Q: The target is the UPF0122 protein DEO89_03575 from Eubacteriales: MDEIVRLSYLYDFYGPLLKEKQRQIFENYVLDDYSLSEIAGEYGMTRQGVHDIVKRSSEKLEEYESKLKLYRRFQGARERLEKVEELVRGEDLQNAEKIRSLTHEVYEML

The starting binder is a nanobody, numbered sequentially along its chain: QVQLQESGGGLVQAGGSLRLSCAASGSISSIDEAGWYRQAPGKQREFVAISARGITLYAGSVKGRFTISRDNAKNTVYLQMNSLEPEDTAVYYCNVELDSKKYWGQGTQVTVSA

Structure prediction before any mutation:
Amino acid sequence: MDEIVRLSYLYDFYGPLLKEKQRQIFENYVLDDYSLSEIAGEYGMTRQGVHDIVKRSSEKLEEYESKLKLYRRFQGARERLEKVEELVRGEDLQNAEKIRSLTHEVYEML
Amino acid sequence: QVQLQESGGGLVQAGGSLRLSCAASGSISSIDEAGWYRQAPGKQREFVAISARGITLYAGSVKGRFTISRDNAKNTVYLQMNSLEPEDTAVYYCNVELDSKKYWGQGTQVTVSA
Repeated sequence: MDEIVRLSYLYDFYGPLLKEKQRQIFENYVLDDYSLSEIAGEYGMTRQGVHDIVKRSSEKLEEYESKLKLYRRFQGARERLEKVEELVRGEDLQNAEKIRSLTHEVYEML
Repeated sequence: QVQLQESGGGLVQAGGSLRLSCAASGSISSIDEAGWYRQAPGKQREFVAISARGITLYAGSVKGRFTISRDNAKNTVYLQMNSLEPEDTAVYYCNVELDSKKYWGQGTQVTVSA
């Protein structure tokens, strides 16, 4: 489950870089929840052939992430904004300084 | 098989510009992706830029300063490097991917002086 969620985020960032057939098959499996057998039938392929394309596409998306780190930067920004939300509830003078620091970090990450 | 040859490197002062070229031995119109990487002395090779399917993406350290492009008629991939900094000093390599195979050039030296 965590793997599918991660792959969905990676696809949002890097999906346009994949070959057309890889993109279509990956979307069906990861985003649209079709089974490997359903996709195989649709594309006139074996189930193993579909699995191999999904695997290679996933590896390619991870390769792009290793180079570009767009998802990692997105996660870091989201984590900092979540902490800002917690600190705002506190209404403490010390929280104001931490909030400024966290929002600055988000700004630098984007 | 594709053979790649980089050119356009050299010595330049900080703030200057260079345009690297990567000439291919055959047509590049059908390639899956093209990219540029660099390796500074004592460091690992790092990603610089990639072009695939009309999309270009850049390492954060060069975004806004470098531009990757292609000229399919000349079978050449380019890297336009502006606002160069001493930290950009490295051997620059181009690569292309065709049919799931990666091909690399021999590299061209870029040196940016303060």

A: All structures and outcomes here are model predictions, untested by experiment.

Q: The binder's Ile55, in CDR2, packs on target Pro16 and Leu17, while its Glu97, in CDR3, forms a salt bridge with target Lys60. Does the I55L and E97D design outperform the start, our initial reference?

A: No, it is predicted to underperform. Leu55 keeps the same neighbours and the shorter Asp97 keeps the bridge, so the contacts leave the loss unexplained.

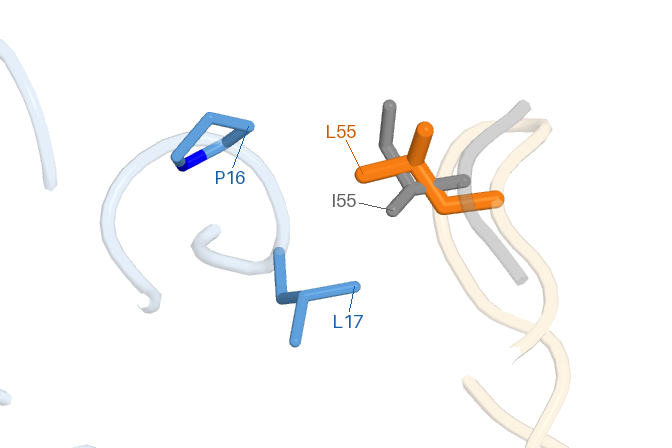
I55L beside target Pro16 and Leu17, with the old side chain gray, the new one orange and target residues blue. The close-ups each come from a single predicted structure, whose polar contacts are dashed; the description keeps to bonds found in a majority of the models.

Q: Binder Arg53 lies against target Leu17, Leu18 and Lys19, hydrogen-bonding to the Leu18 backbone. Binder Asp99 has no steady contact. Do R53S, E97F and D99N weaken the hold?

A: Yes, the predicted hold is far weaker, and no reliable pose emerges. Serine offers little packing surface and phenylalanine cannot form the bridge to target Lys60, so either could contribute.

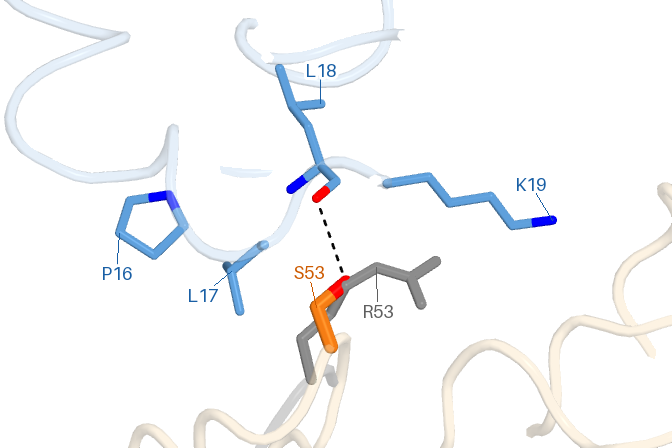
R53S with target Pro16, Leu17, Leu18 and Lys19.

Q: Binder Glu33, in CDR1, bridges to target Lys60 and hydrogen-bonds to Tyr64, though it sits near the like-charged Glu63. Which way do E33P and I55R push binding?

A: Sharply downward in the prediction, with the binder's placement uncertain. Proline cannot make those polar bonds, and arginine brings charge to a nonpolar contact. Both are plausible costs.

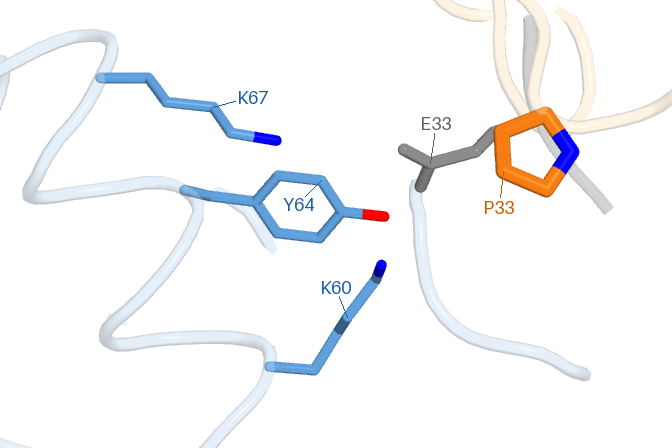
E33P laid onto the reference pose, with target Lys60, Tyr64 and Lys67.

Q: Binder Asp32 packs and pairs its charge with target Lys19, and binder Tyr58 grazes target Leu68. Does a design with D32F, I55V and Y58W beat the reference?

A: No, it is predicted to fall far behind, without a convincing pose. Removing the charge partner of target Lys19 may matter, though the other mutations cloud the picture.

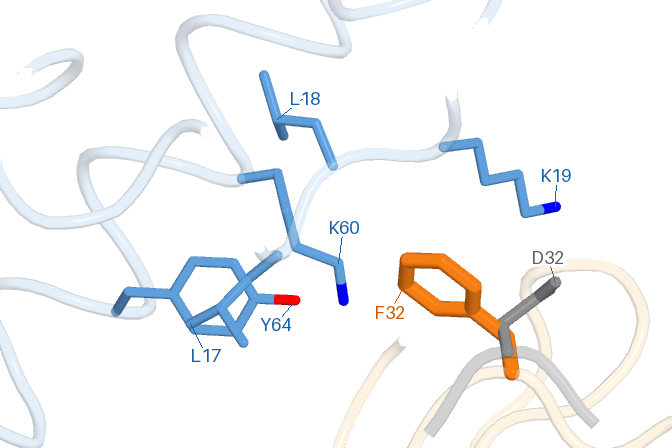
D32F with target Leu17, Leu18, Lys19, Lys60 and Tyr64.

Q: Binder Lys102, in CDR3, bridges to target Glu63 but lies near the positive Lys60 and Lys67. Does combining K102D with D32Y loosen the grip?

A: Yes, the modelled grip loosens greatly and the pose is unresolved. Neither replacement can keep the original salt bridge, to target Glu63 or Lys19, which may explain it.

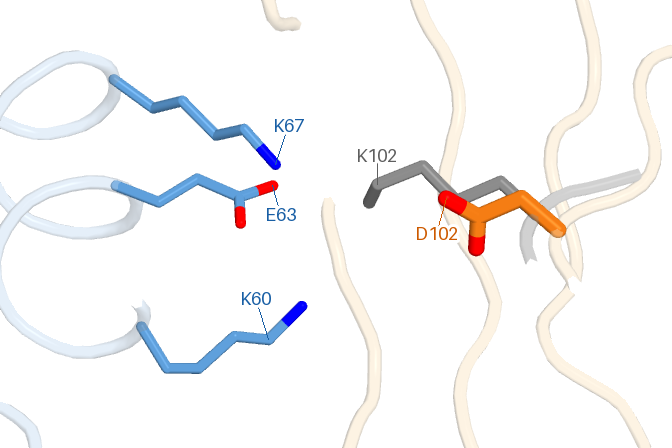
K102D laid onto the reference pose, with target Lys60, Glu63 and Lys67.

Q: E33K reverses the charge facing target Lys60, and D99S changes a binder residue without a steady partner. Where does binding go?

A: Predicted binding drops steeply, leaving no trustworthy pose. Lysine facing lysine would turn attraction into repulsion, making E33K the likelier cause.

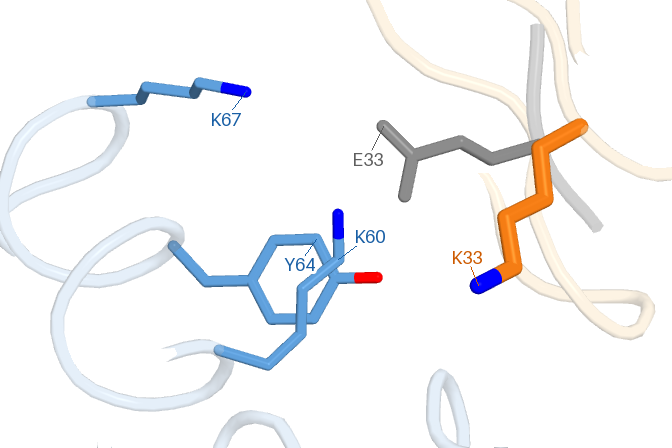
E33K laid onto the reference pose, with target Lys60, Tyr64 and Lys67.

Q: R53Q alters the binder residue lying along target Leu17 to Lys19, and L57M replaces a CDR2 leucine resting on target Leu68. Does this design outperform the reference?

A: Yes, it is predicted to, and it becomes the reference. Gln53 keeps the packing without the backbone hydrogen bond, while Met57 reaches target Leu17 as well as Leu68. Removing a positive charge near target Lys19 may help, as may methionine's flexible reach; their shares cannot be separated.

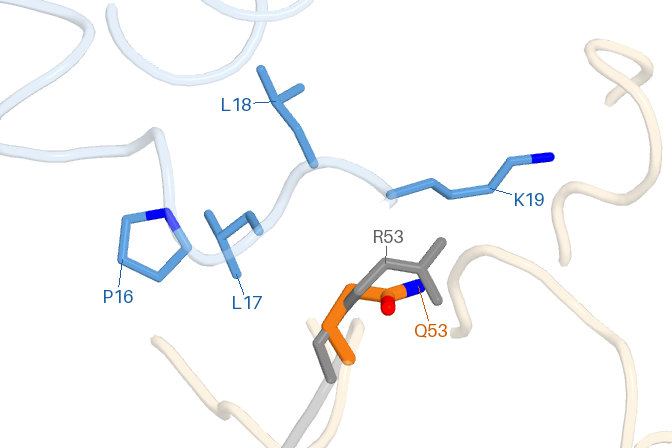
R53Q with target Pro16, Leu17, Leu18 and Lys19.

Q: Y58W enlarges the binder ring skimming target Leu68, and E97D shortens the acid paired with target Lys60. Do they reduce the hold?

A: Yes, the expected hold is reduced. Trp58 remains marginal, and Asp97 now hardly reaches target Lys60. Glutamate's length may be useful, although aspartate did manage the bridge earlier.

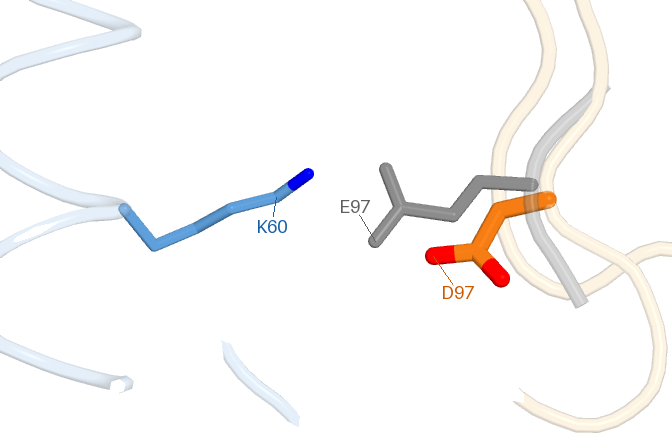
E97D with target Lys60.

Q: Binder Ile50, in CDR2, rests on target Tyr64. In which direction does I50L move binding when joined by I55F and Y58W?

A: Downward, by prediction. Leu50 adds target Leu17, but Phe55 loses it, keeping only Pro16, and Trp58 still just brushes Leu68. The ring at binder position 55 may fit less well than isoleucine.

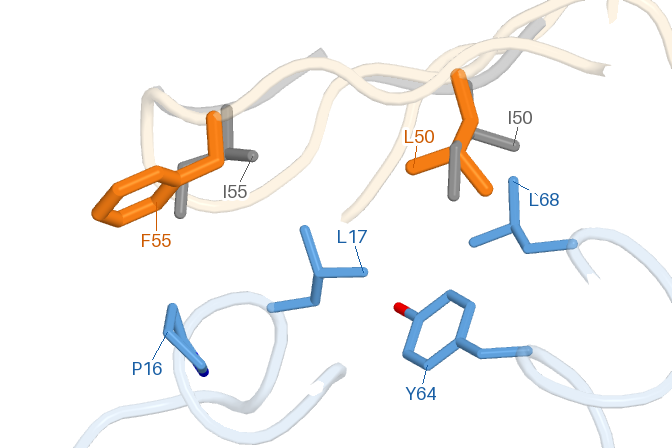
I55F and I50L with target Pro16, Leu17, Tyr64 and Leu68.

Q: Binder Gln53 packs along target Leu17 to Lys19, and binder Lys102 pairs with target Glu63. Do Q53L and K102R improve on the reference?

A: No, the design is predicted to be much worse and cannot be placed with confidence. Leucine removes a polar tip, and arginine puts a bulkier positive group near target lysines, but the cause is unclear.

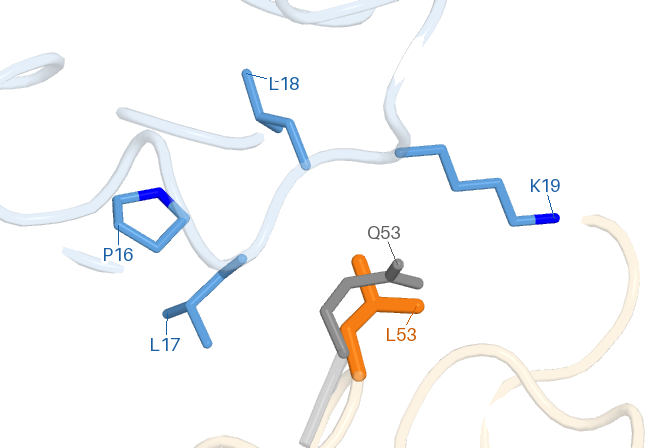
Q53L with target Pro16, Leu17, Leu18 and Lys19.

Q: Binder Ala52 sits against target Leu17. Does A52I, together with E33T and I55V, weaken the hold?

A: Yes, greatly, in the model, and no dependable pose remains. Threonine cannot replace the salt bridge to target Lys60, and isoleucine may crowd a spot that alanine fits.

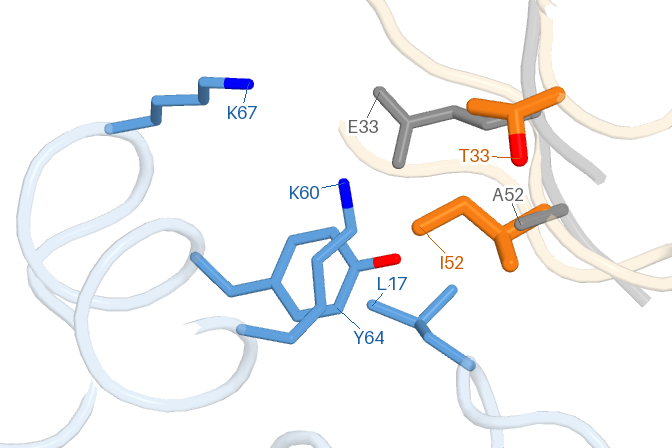
E33T and A52I laid onto the reference pose, with target Leu17, Lys60, Tyr64 and Lys67.

Q: D32E lengthens the binder's acid at target Lys19, and I50Y puts a ring where isoleucine meets target Tyr64. Which way does binding move?

A: Far downward in the prediction, with the pose in doubt. Charge is preserved, so shape may be the issue: tyrosine could be too large, or glutamate poorly positioned.

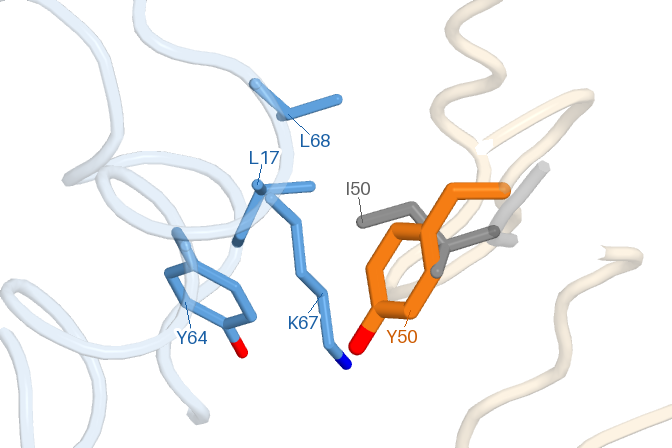
I50Y with target Leu17, Tyr64, Lys67 and Leu68.

Q: A52L, Y58R and E97R replace binder residues at target Leu17, Leu68 and Lys60, respectively. Does this design outdo the reference?

A: No, they are predicted to perform alike, and the reference stays. The pose differs, however: Leu52 packs on target Tyr9, Phe13 and Phe74, Arg58 grazes Arg73, and Arg97 packs and forms a salt bridge with Asp12. The tie therefore does not show that the original site tolerates these mutations.

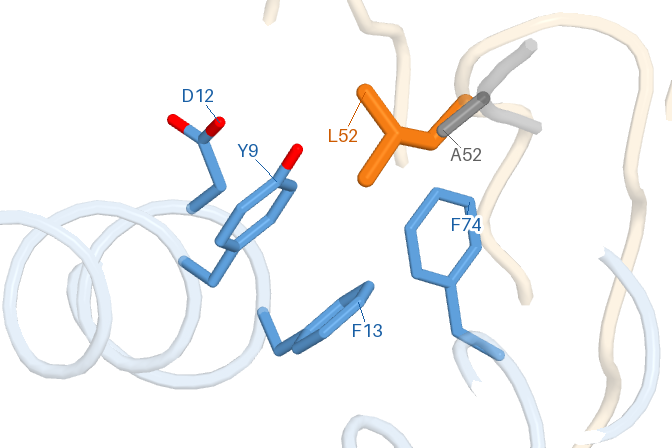
A52L with target Tyr9, Asp12, Phe13 and Phe74, the old binder laid onto the new pose.

Q: Binder Met57 spans target Leu17 and Leu68, and binder Lys102 bridges to target Glu63. Do M57R and K102D reduce the hold?

A: No, the predicted hold is about the same, so neither is kept. Arg57 hydrogen-bonds to the target's Phe13 backbone, and Asp102 bridges to Lys67 while sitting near the like-charged Glu63.

Binder Ile50 gains packing on target Leu17 and Leu68, and binder Glu33 on Tyr64. Meanwhile, binder Asp32 stops packing on target Lys19, and the framework's Tyr37 and Phe47 lose a hydrogen bond and packing, respectively, with target Lys67. Gains and losses seem to cancel.

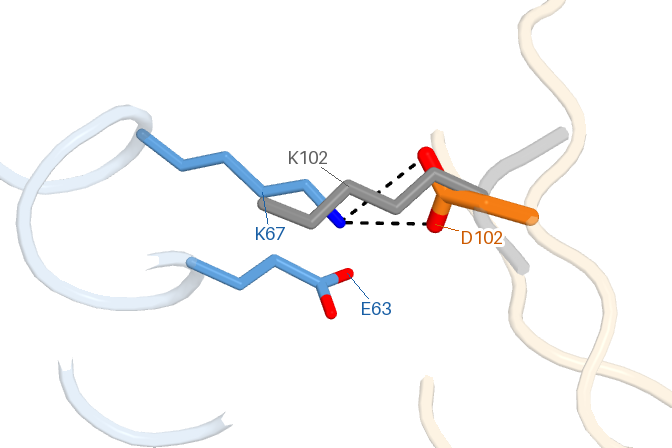
K102D with target Glu63 and Lys67, the old binder laid onto the new pose.

Q: E33G removes the binder side chain bonded to target Lys60 and Tyr64. With A52L and K102R alongside, where does it send binding?

A: Steeply downward in the model, with no settled pose. Every replacement of binder Glu33 has fared this way, suggesting that its bonds matter, though other mutations always accompany the change.

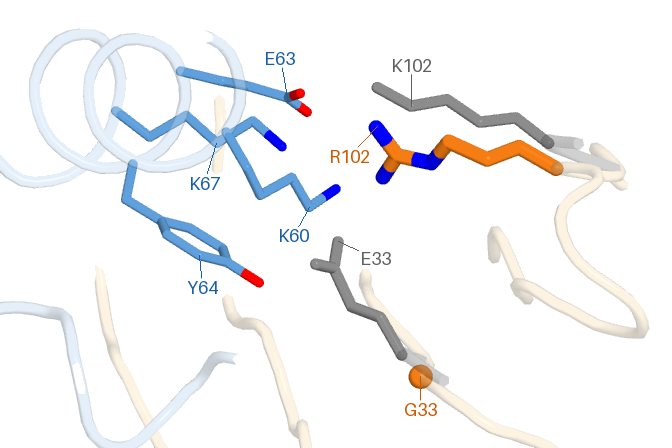
K102R and E33G laid onto the reference pose, with target Lys60, Glu63, Tyr64 and Lys67.

Q: I50K and A52S put polar binder residues where nonpolar ones meet target Tyr64 and Leu17. Does the design surpass the reference?

A: No, it is predicted to do far worse, and its position is uncertain. Burying lysine's charge against a largely nonpolar surface is probably costly, and serine may add to that.

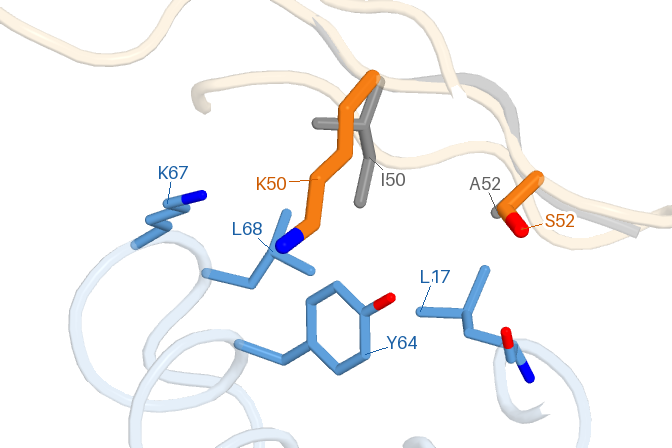
I50K and A52S laid onto the reference pose, with target Leu17, Tyr64, Lys67 and Leu68.

Q: Binder Ser30 and Ala59 lack steady contacts, while binder Ile55 covers target Pro16 and Leu17. Do S30T, I55V and A59I loosen the grip?

A: No, the predicted grip becomes firmer, making this the reference. Val55 keeps both contacts, Ile59 lightly touches target Lys67 and Leu68, and Thr30 has no steady partner. Binder Tyr37 stops packing on target Lys67. These small shifts do not clearly explain the gain. I55V also appears in two much weaker designs, so its own effect is unknown.

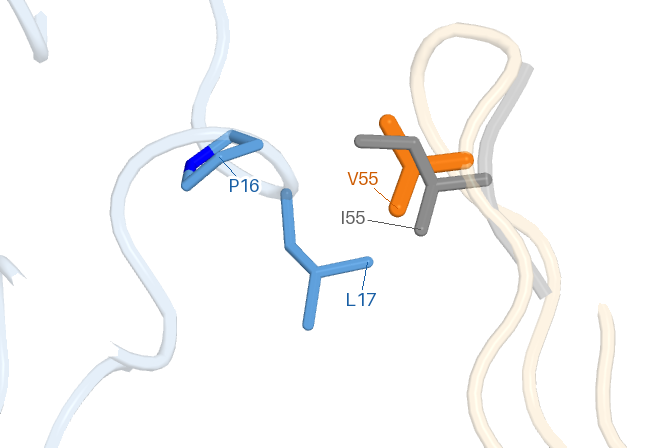
I55V with target Pro16 and Leu17.

Q: A52Q enlarges the binder residue against target Leu17, and K102Q neutralizes the partner of target Glu63. In which direction do they push binding?

A: Downward, according to the prediction. Gln52 still meets target Leu17, but Gln102 has no steady contact. Binder Asp32 and Gln53 lose packing on target Lys19 and Leu18, respectively, and binder Glu97 loses its bridge to target Lys60. The larger residue at 52 or the missing charge at 102 may unsettle the interface.

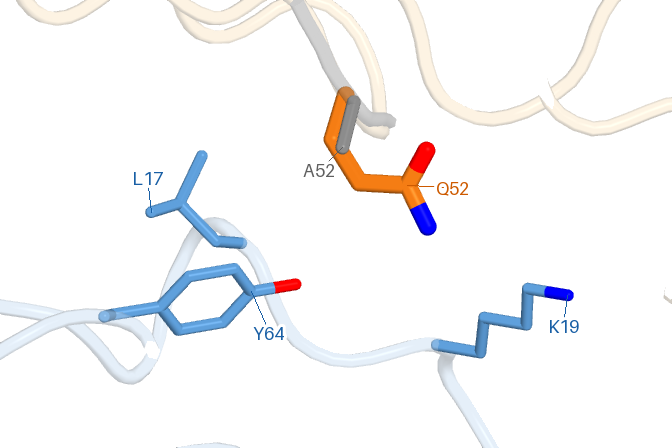
A52Q with target Leu17, Lys19 and Tyr64.

Q: Which design is best overall?

A: The one carrying S30T, R53Q, I55V, L57M and A59I. It is predicted to bind far better than the start, with moderate confidence in its interface: QVQLQESGGGLVQAGGSLRLSCAASGSISTIDEAGWYRQAPGKQREFVAISAQGVTMYIGSVKGRFTISRDNAKNTVYLQMNSLEPEDTAVYYCNVELDSKKYWGQGTQVTVSA

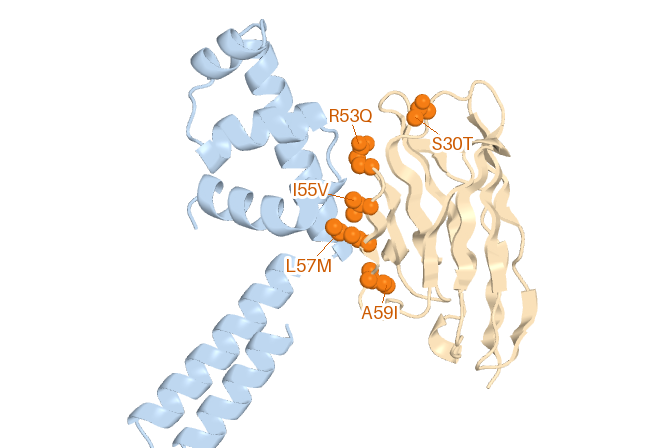
The final complex, with the target pale blue, the binder pale orange and side chains that differ from the start as orange spheres.

Q: What does this target want from a binder?

A: The predictions favor nonpolar packing on the target's helices, supported by acids facing its lysines. On the binder, Ile50 meets target Tyr64, Ala52 meets Leu17, Val55 covers Pro16 and Leu17, and flexible Met57 spans Tyr14, Leu17 and Leu68. Neutral, polar Gln53 lies along target Leu17 to Lys19. In the framework, Phe47 packs on target Lys67 and Leu68, and Tyr37 hydrogen-bonds to Lys67.

The favored charge pairs are binder Asp32 with target Lys19, and binder Glu33 and Glu97 with target Lys60, with Glu33 also bonding to target Tyr64. Binder Lys102 pairs with target Glu63, although one design with aspartate there performs comparably.

For this pose, the predictions argue against removing the binder's acids at 32 and 33, shortening Glu97, putting a ring or charge at 50, or adding bulk at 52 and 55. Because every design combines mutations, these preferences remain inferences.